# Binder substitutions against an IrrE N-terminal-like domain

The site on this Brevibacillus IrrE N-terminal-like domain-containing protein poses a problem of mixed chemistry. Nonpolar side chains on its strands and helices lie among acids, arginines and exposed backbone, and a binder has to cover the former without stranding the latter. All effects and structures described here come from computation, with no input from measured binding.

Target: MRDASVSSPERVKSGMLHLYERTYLEEWVEGLYKQIGITSPSDLTIENVSARLRMGVTFAPGVADEVIFDADYGHIFINSLHCPQRQWEVFCHELCHPLRHLGNQLLLPDEFRKWQERDAQAFQFYAAVPFFLLQKLELPDHEKELIDLLSVEFGVTHGFAKRRWEQVLRRIARGRLHHELVQTLSVPKKQAAPRLVREQLVSYMAVKEKVRPKVAFVLCYDSLIYNVNERRAARQMEDLVL

Starting 74-residue minibinder: MIAIDNRRPLSPEEQYERFLKLLLRRLREKYGDSVKVTLESLRRFDLDKVFSSPTKDKTSALDRVMDEIVSRLR

Predicted complex (target, then binder):
């Protein structure tokens, strides 16, 4: 009689991390961290990261969180009344601007400034709780314990850790879907119209993941894009939704 | 955009000088030639006192610093 090694749901989560799909922005953040020598969650502190990036930080009570910068130097202001976990989250948000954005935000059109803030919101998750470090952790089976571990290890609030973990689960679900769709589409298909294939993918994902079609469309979006402009728009959509 | 390299961390003195240069640029952008400010005059200003307590109205730290400097120069 063969030993039936049954994968538990908790083991499936651990065994599914390899399906995680990074966005372009996420790959950029992880590349930066590796370049400046970040190797463990304990390296992710305001003091260490700002020093390695040659940036200044000022903590002051009751000030707006903000950054000023030019090509040579950036300086981040953080409200010292935030708890330490919120200070780290804020630092990661403001850090995006000197690293990725041009010029004085006050001189930019409103539409471009709004894009920059959306970019910073997405950047914040990847900078505060990067997947390449998360995947090295020994993750508990129970979700509550897992979220508590992420909060402690990365020094973020529980709510932030929960949102990041939900994001991780969506990226794993997307990777699983792409694997199945490549198998489905790469073998006997004639030249099917891209729109029909897209509709089939969205319908399959919505049913399989028990999500609304709008959410299913976002989860499928990278596999449906065929040109640079559409891929850029899709990446921006991914970071805003996923 | 900040260039990333393997250069050593900035000393506190180097950070402060770079901050003053940023501040000077922002003062000139906002006020032009109507406010005569130099790096020498900024070095004599005690910026730590500006940050010592919160205001009733939430304001940017940069705006607080610039308002204090302009107030002193009038």
């Amino acid at each position: 009689m063969r030993d039936a090694s049954v994968s538990s749901p908790e083991r499936v989560k651990s065994g599914m991390l390899h399906l995680y799909e990074r966005t372009y922005l996420e790959e950029w953040v992880e590349g930066l961290y590796k370049q400046i020598g970040i190797t463990s969650p304990s390296d992710l502190t305001i003091e260490n990261v700002s020093a390695r990036l040659r940036m200044g930080v000022t903590f002051a009570p009751g000030v707006a969180d903000e950054v000023i910068f030019d090509a040579d130097y950036g300086h981040i202001f953080i409200n010292s009344l935030h708890c330490p976990q919120r200070q780290w989250e804020v630092f990661c948000h403001e850090l995006c601007h000197p690293l990725r954005h041009l010029g004085n935000q006050l001189l930019l059109p409103d539409e471009f400034r709004k894009w920059q803030e959306r970019d910073a919101q997405a950047f914040q998750f990847y900078a505060a709780v990067p997947f390449f470090l998360l995947q090295k952790l020994e993750l508990p089976d129970h979700e509550k314990e897992l979220i508590d571990l992420l909060s402690v290890e990365f020094g973020v609030t529980h709510g932030f850790a929960k949102r990041r973990w939900e994001q991780v689960l969506r990226r794993i679900a997307r990777g699983r879907l792409h694997h199945e769709l490549v198998q489905t589409l790469s073998v006997p298909k004639k030249q099917a119209a891209p729109r029909l294939v897209r509709e089939q993918l969205v319908s399959y994902m919505a049913v399989k993941e028990k999500v609304r079609p709008k959410v299913a469309f976002v989860l499928c979006y990278d596999s449906l894009i065929y040109n640079v402009n559409e891929r850029r728009a899709a990446r921006q959509m991914e970071d805003l939704v996923l | 955009m900040i260039a990333i390299d393997n250069r050593r961390p900035l000393s506190p003195e180097e950070q402060y000088e770079r901050f003053l240069k940023l501040l000077l640029r922002r003062l000139r952008e906002k006020y032009g030639d109507s406010v005569k400010v130099t790096l020498e005059s900024l070095r004599r200003f005690d910026l730590d006192k500006v940050f010592s307590s919160p205001t009733k109205d939430k304001t940017s730290a940069l705006d607080r610093v610039m308002d204090e400097i302009v107030s002193r120069l009038r």

Each variant is built on and compared with the incumbent, the best design so far. Substitutions are always in the binder, and the residues they contact are the target's.

1. I2L/L22M/S52A/R64P. Binder I2 rests on target Y73, L22 covers I68, F69, D70 and Y73, and S52 and R64 only graze the loop around P61. The predicted effect is strongly negative. Binder L2 gains a backbone hydrogen bond to target P98, but M22 loses D70 and P64 has no stable partner. Proline may disturb the fourth binder helix, though the cause is not isolated.

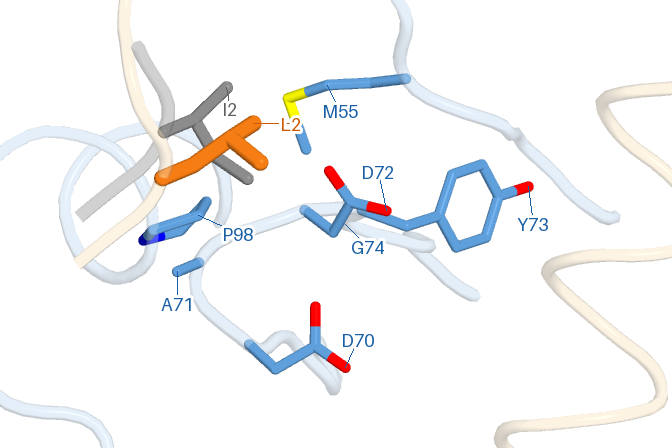
I2L near target M55, Y73 and P98, with the old side chain gray, the new one orange and target residues blue. These views use one predicted model apiece and draw its polar contacts as dashes; some don't hold up in repeat predictions, and the text doesn't count them.

2. I2L/Q15H/F51Y. Binder I2 touches target Y73, Q15 lies against G56 and Y73, and F51 covers T58, A60 and F77. Predicted affinity increases, and this variant becomes the incumbent. Binder H15 contacts target M55 and hydrogen-bonds to Y73, L2 moves to D72, and Y51 loses A60. A ring that both packs and hydrogen-bonds plausibly suits tyrosine, but the credit is shared.

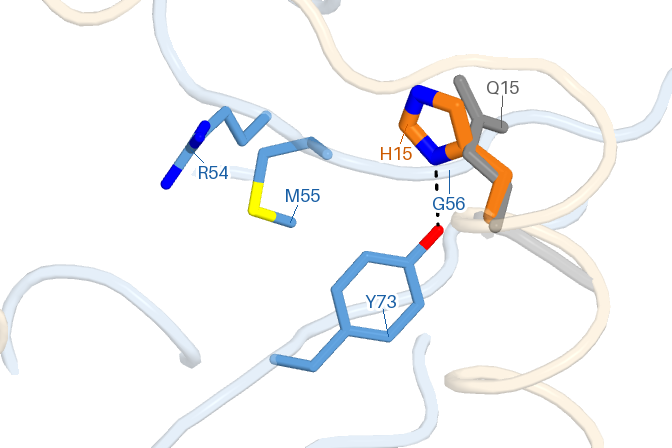
Q15H with target R54, M55, G56 and Y73.

3. M1F/N6S/L22K. Binder M1 brushes target W28, L99 and L102, N6 brushes Q35 and I36, and L22 spans the I68–G74 stretch. The calculation strongly disfavors the variant. No reliable bound arrangement emerges. A charge forced against target I68 and F69 is a likely cost, even with acidic D70 nearby.

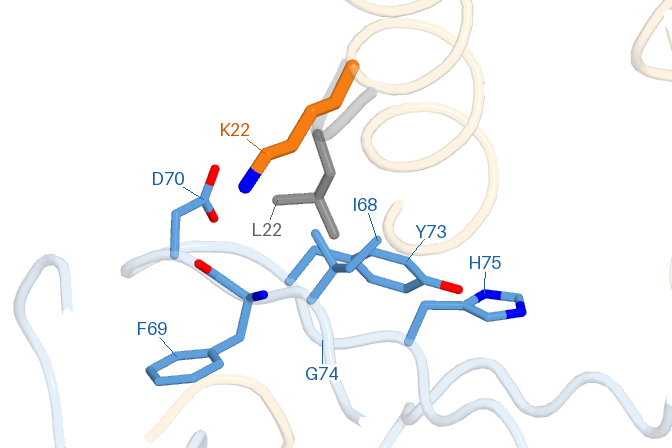
L22K with target I68, F69, D70 and Y73.

4. R7L/L10M/L62K. Binder R7 and L10 both touch target R54, the former with like charge, while L62 contacts I68 and bonds through its backbone to E66. The set is predicted to weaken binding, although the charge repulsion disappears and binder K62 forms a salt bridge with target E66. An exposed ion pair may not repay putting lysine beside nonpolar I68.

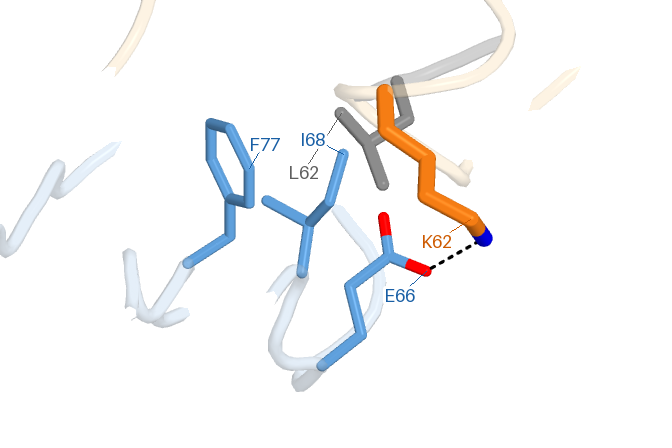
L62K with target E66, I68 and F77.

5. R18M/L22K/P54M. Binder R18 lies on target Y73 near the like-charged R54, L22 covers the I68–G74 stretch, and P54 skims P61. Predicted affinity decreases sharply, and the binder cannot be placed with confidence. The substitution shared with variant 3 is L22K, which adds to the suspicion against it.

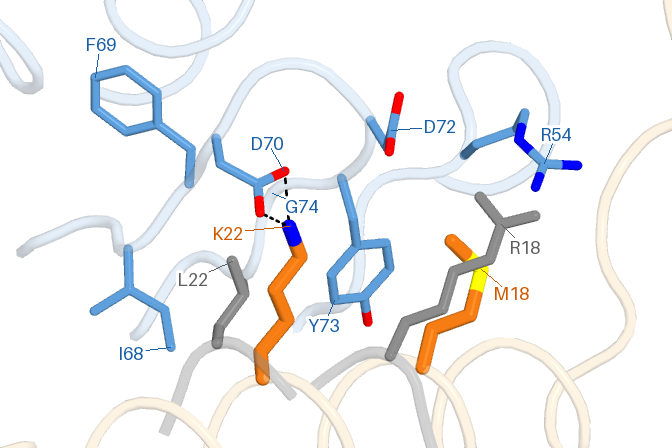
L22K and R18M with target R54, I68, F69 and Y73.

6. N6L/R18A/Y51F/L62F. Binder N6 grazes target Q35 and I36, R18 rests on Y73 near R54, Y51 covers T58 and F77, and L62 meets I68 and E66. The calculation favors this variant, and all four substitutions are carried forward. Binder L6 settles on target Q35, A18 keeps Y73 without the repulsion, and F51 keeps its partners. F62 gives up the E66 backbone bond but bridges I68 and F77, and binder L2 gains a backbone bond to target P98. Better nonpolar coverage and less charge conflict probably both contribute.

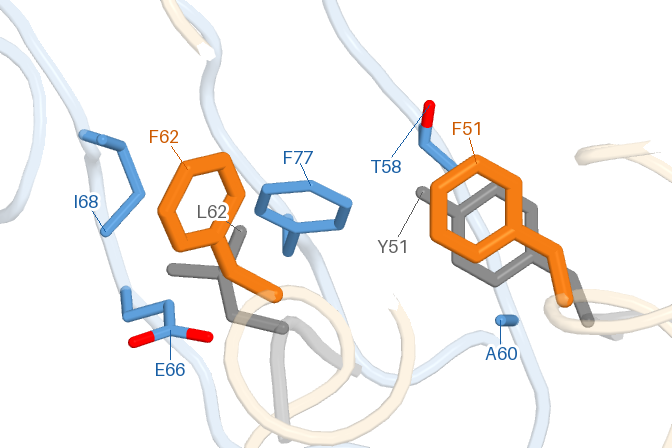
Y51F and L62F with target T58, E66, I68 and F77.

7. L2M/D5E/R7W/L22Y. Binder L2 nestles among target M55, D72, Y73 and P98, D5 forms a salt bridge with R54, R7 sits near that arginine, and L22 covers I68–D70. The predicted effect is negative and large, leaving no trustworthy pose. Tyrosine may be too bulky at position 22, but tryptophan or the longer acid could also be responsible.

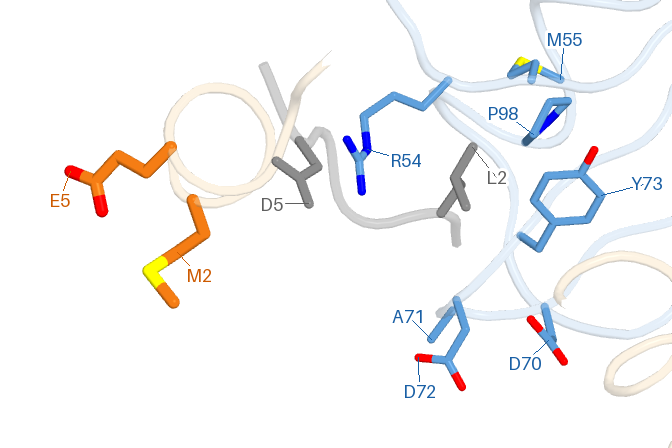
L2M and D5E, laid onto the incumbent's pose, with target R54, M55, Y73 and P98.

8. L2I/L10F/R25M/T59L. Binder L2 is anchored at target P98, L10 touches R54 and Y73, R25 pairs with D70 and D72, and T59 bonds backbone to backbone with A64. These changes are predicted to weaken binding greatly. Binder F10 keeps its partners, but I2 only grazes target P98, M25 cannot form the salt bridges, and the backbone bonds from binder positions 2, 3 and 59 vanish. Losing so many anchors probably explains the drop.

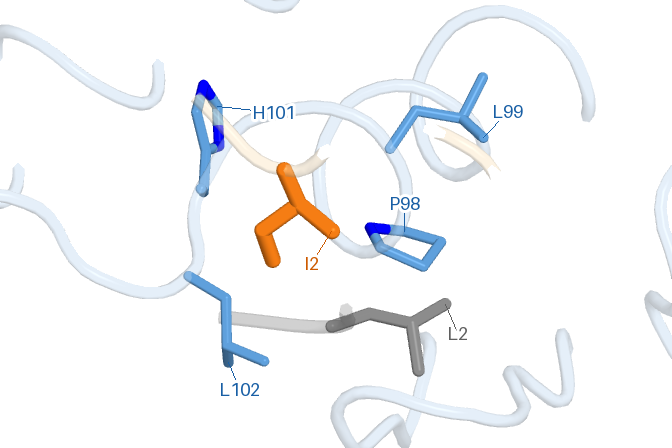
L2I, with the old binder laid onto the new pose, near target P98, L99, H101 and L102.

9. L6R/P9V/R26Y/F51N. Binder L6 touches target Q35, P9 touches A51, R26 contacts I68 and the F69 backbone, and F51 covers T58 and F77. Predicted affinity is essentially unchanged, so the incumbent stays. Binder V9 and Y26 preserve the old contacts, while R6 and N51 largely disengage. Either those two positions contribute little, or new contacts from binder I4 to target Q35 and binder P54 to target P61 compensate.

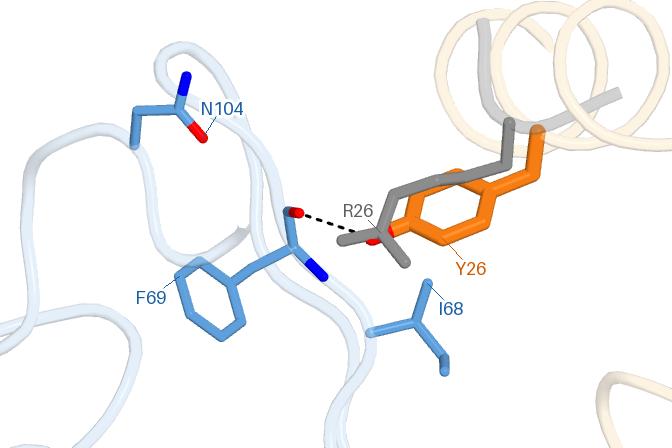
R26Y with target I68, F69 and N104.

10. D5F/P9M/A18M. Binder D5 pairs with target R54, P9 rests on A51, and A18 on Y73. The variant is heavily disfavored by the calculation. Binder F5 turns to target L32 and I36, both methionines add contacts, and binder M1 leaves target L99 and R100. The extra nonpolar contact apparently cannot replace the salt bridge and the original seating of the N-terminus.

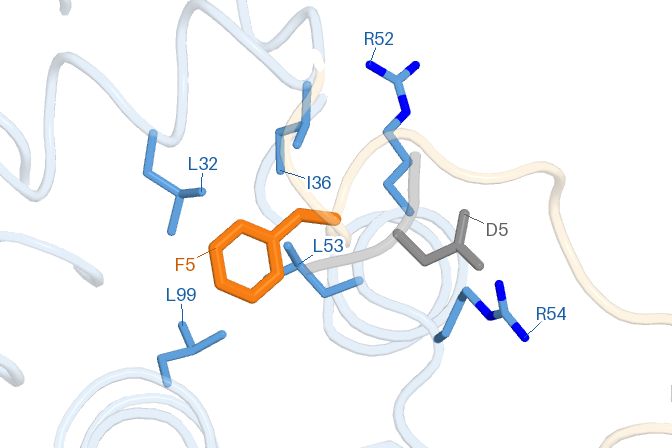
D5F with target L32, I36, R54 and L99.

11. L2I/F19P/R25H/T59A. Binder L2 holds the site around target P98, F19 covers H75 and F77, R25 pairs with D70 and D72, and T59 bonds to the A64 backbone. Predicted affinity falls steeply, with no dependable pose. Proline likely distorts the first binder helix while removing an aromatic contact, and positions 2 and 25 lose the same residues as in variant 8.

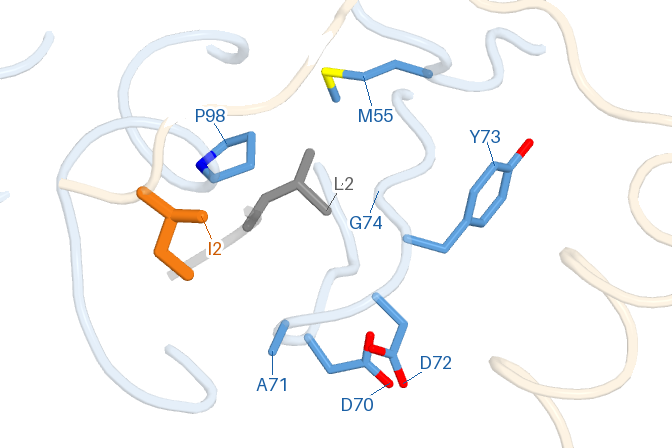
L2I, laid onto the incumbent's pose, with target M55, D72, Y73 and P98.

12. L6T/L10D/H15A/L22K. Binder L6 touches target Q35, L10 and H15 flank Y73, and L22 covers I68–D70. A large negative effect is predicted, and the binder's position is uncertain. Besides repeating L22K, the set presumably strips nonpolar cover and a hydrogen bond from target Y73.

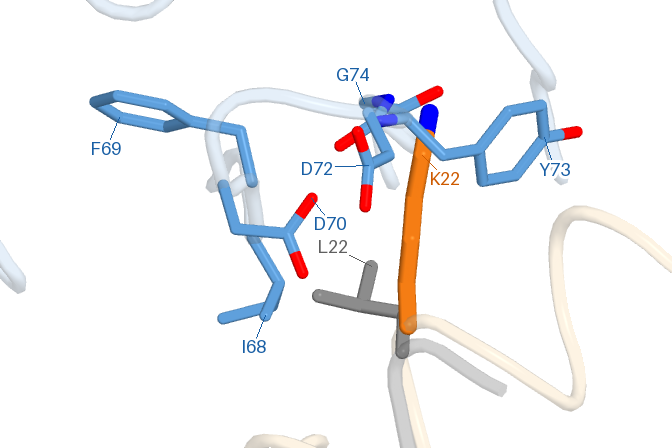
L22K, laid onto the incumbent's pose, with target I68, F69, D70 and Y73.

13. P9I/L10M/A18V/L22Y. Binder P9 touches target A51, L10 meets R54 and Y73, A18 rests on Y73, and L22 covers I68–D70. The combination is predicted to weaken binding severely and yields no credible complex. L22Y recurs from variant 7, suggesting limited room, though β-branched V18 may also strain the helix.

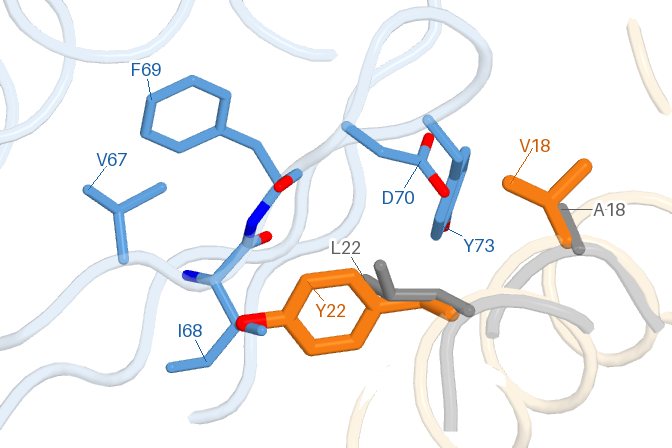
L22Y and A18V, laid onto the incumbent's pose, with target I68, F69, D70 and Y73.

14. L6I/P54V/K58V/A61K. Binder L6 touches target Q35, P54 has no lasting partner, K58 bonds backbone to backbone with G62, and A61 lies against V63 and F77. Predicted affinity decreases. Binder I6 adds target I36, but K61 loses F77, and the backbone bonds to G62 and A64 both go. Lysine's bulk or valine's backbone preferences may displace this binder loop.

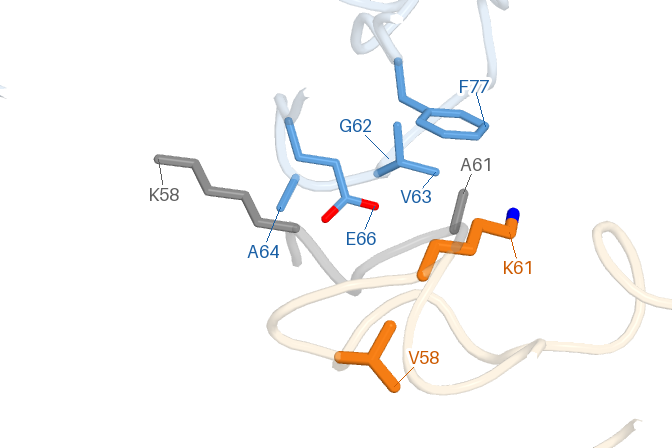
A61K and K58V with target G62, V63, A64 and F77.

15. L2M/R8E/T59V. Binder L2, R8 and T59 make backbone hydrogen bonds to target P98, R54 and A64 respectively, and L2 also contacts M55, D72 and Y73. The predicted effect is neutral, and the incumbent remains. All these bonds survive, and binder M2 loses only target D72. Side chains seem freer to vary where the backbone does the work.

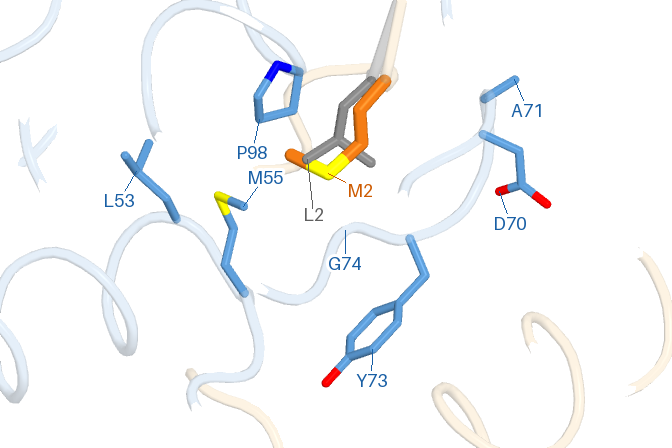
L2M with target M55, Y73 and P98.

Variant 6 is the best design overall, with a confidently modelled interface. It differs from the start by I2L/N6L/Q15H/R18A/L62F, position 51 having returned to phenylalanine.

Final sequence: MLAIDLRRPLSPEEHYEAFLKLLLRRLREKYGDSVKVTLESLRRFDLDKVFSSPTKDKTSAFDRVMDEIVSRLR

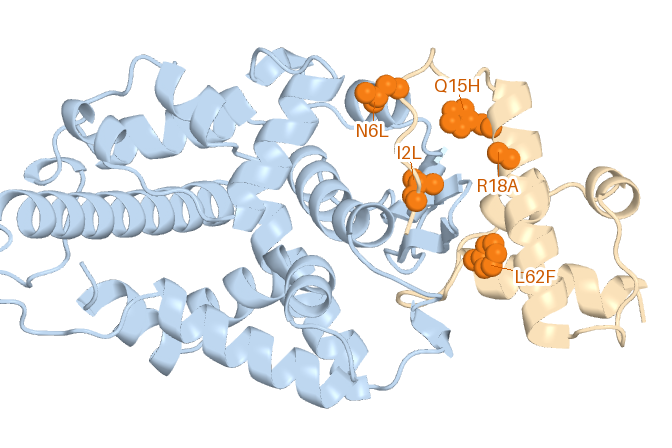
The final complex, with the target pale blue, the binder pale orange and side chains that differ from the start as orange spheres.

The predictions favor a binder that covers the target's nonpolar strand surface and keeps the polar anchors around it, although no substitution is tested alone. Leucine is the preferred choice at binder position 22, over target I68 and F69: every variant with methionine, lysine or tyrosine there fares far worse. Target F77 is well served by binder F19, F62 and a small A61, and target Y73 by binder L10, H15 and A18.

Among the polar anchors, the calculations favor keeping binder D5 opposite target R54, binder R25 opposite target D70 and D72, and the backbone bonds to target G62, A64, A71 and P98. Leucine or methionine at binder position 2 is compatible with the P98 bond. Binder positions 6, 8, 9, 26 and 51 appear more tolerant. The changes to avoid are lysine against the nonpolar patch, proline within the binder's helices, and trading a salt bridge for more hydrophobic contact.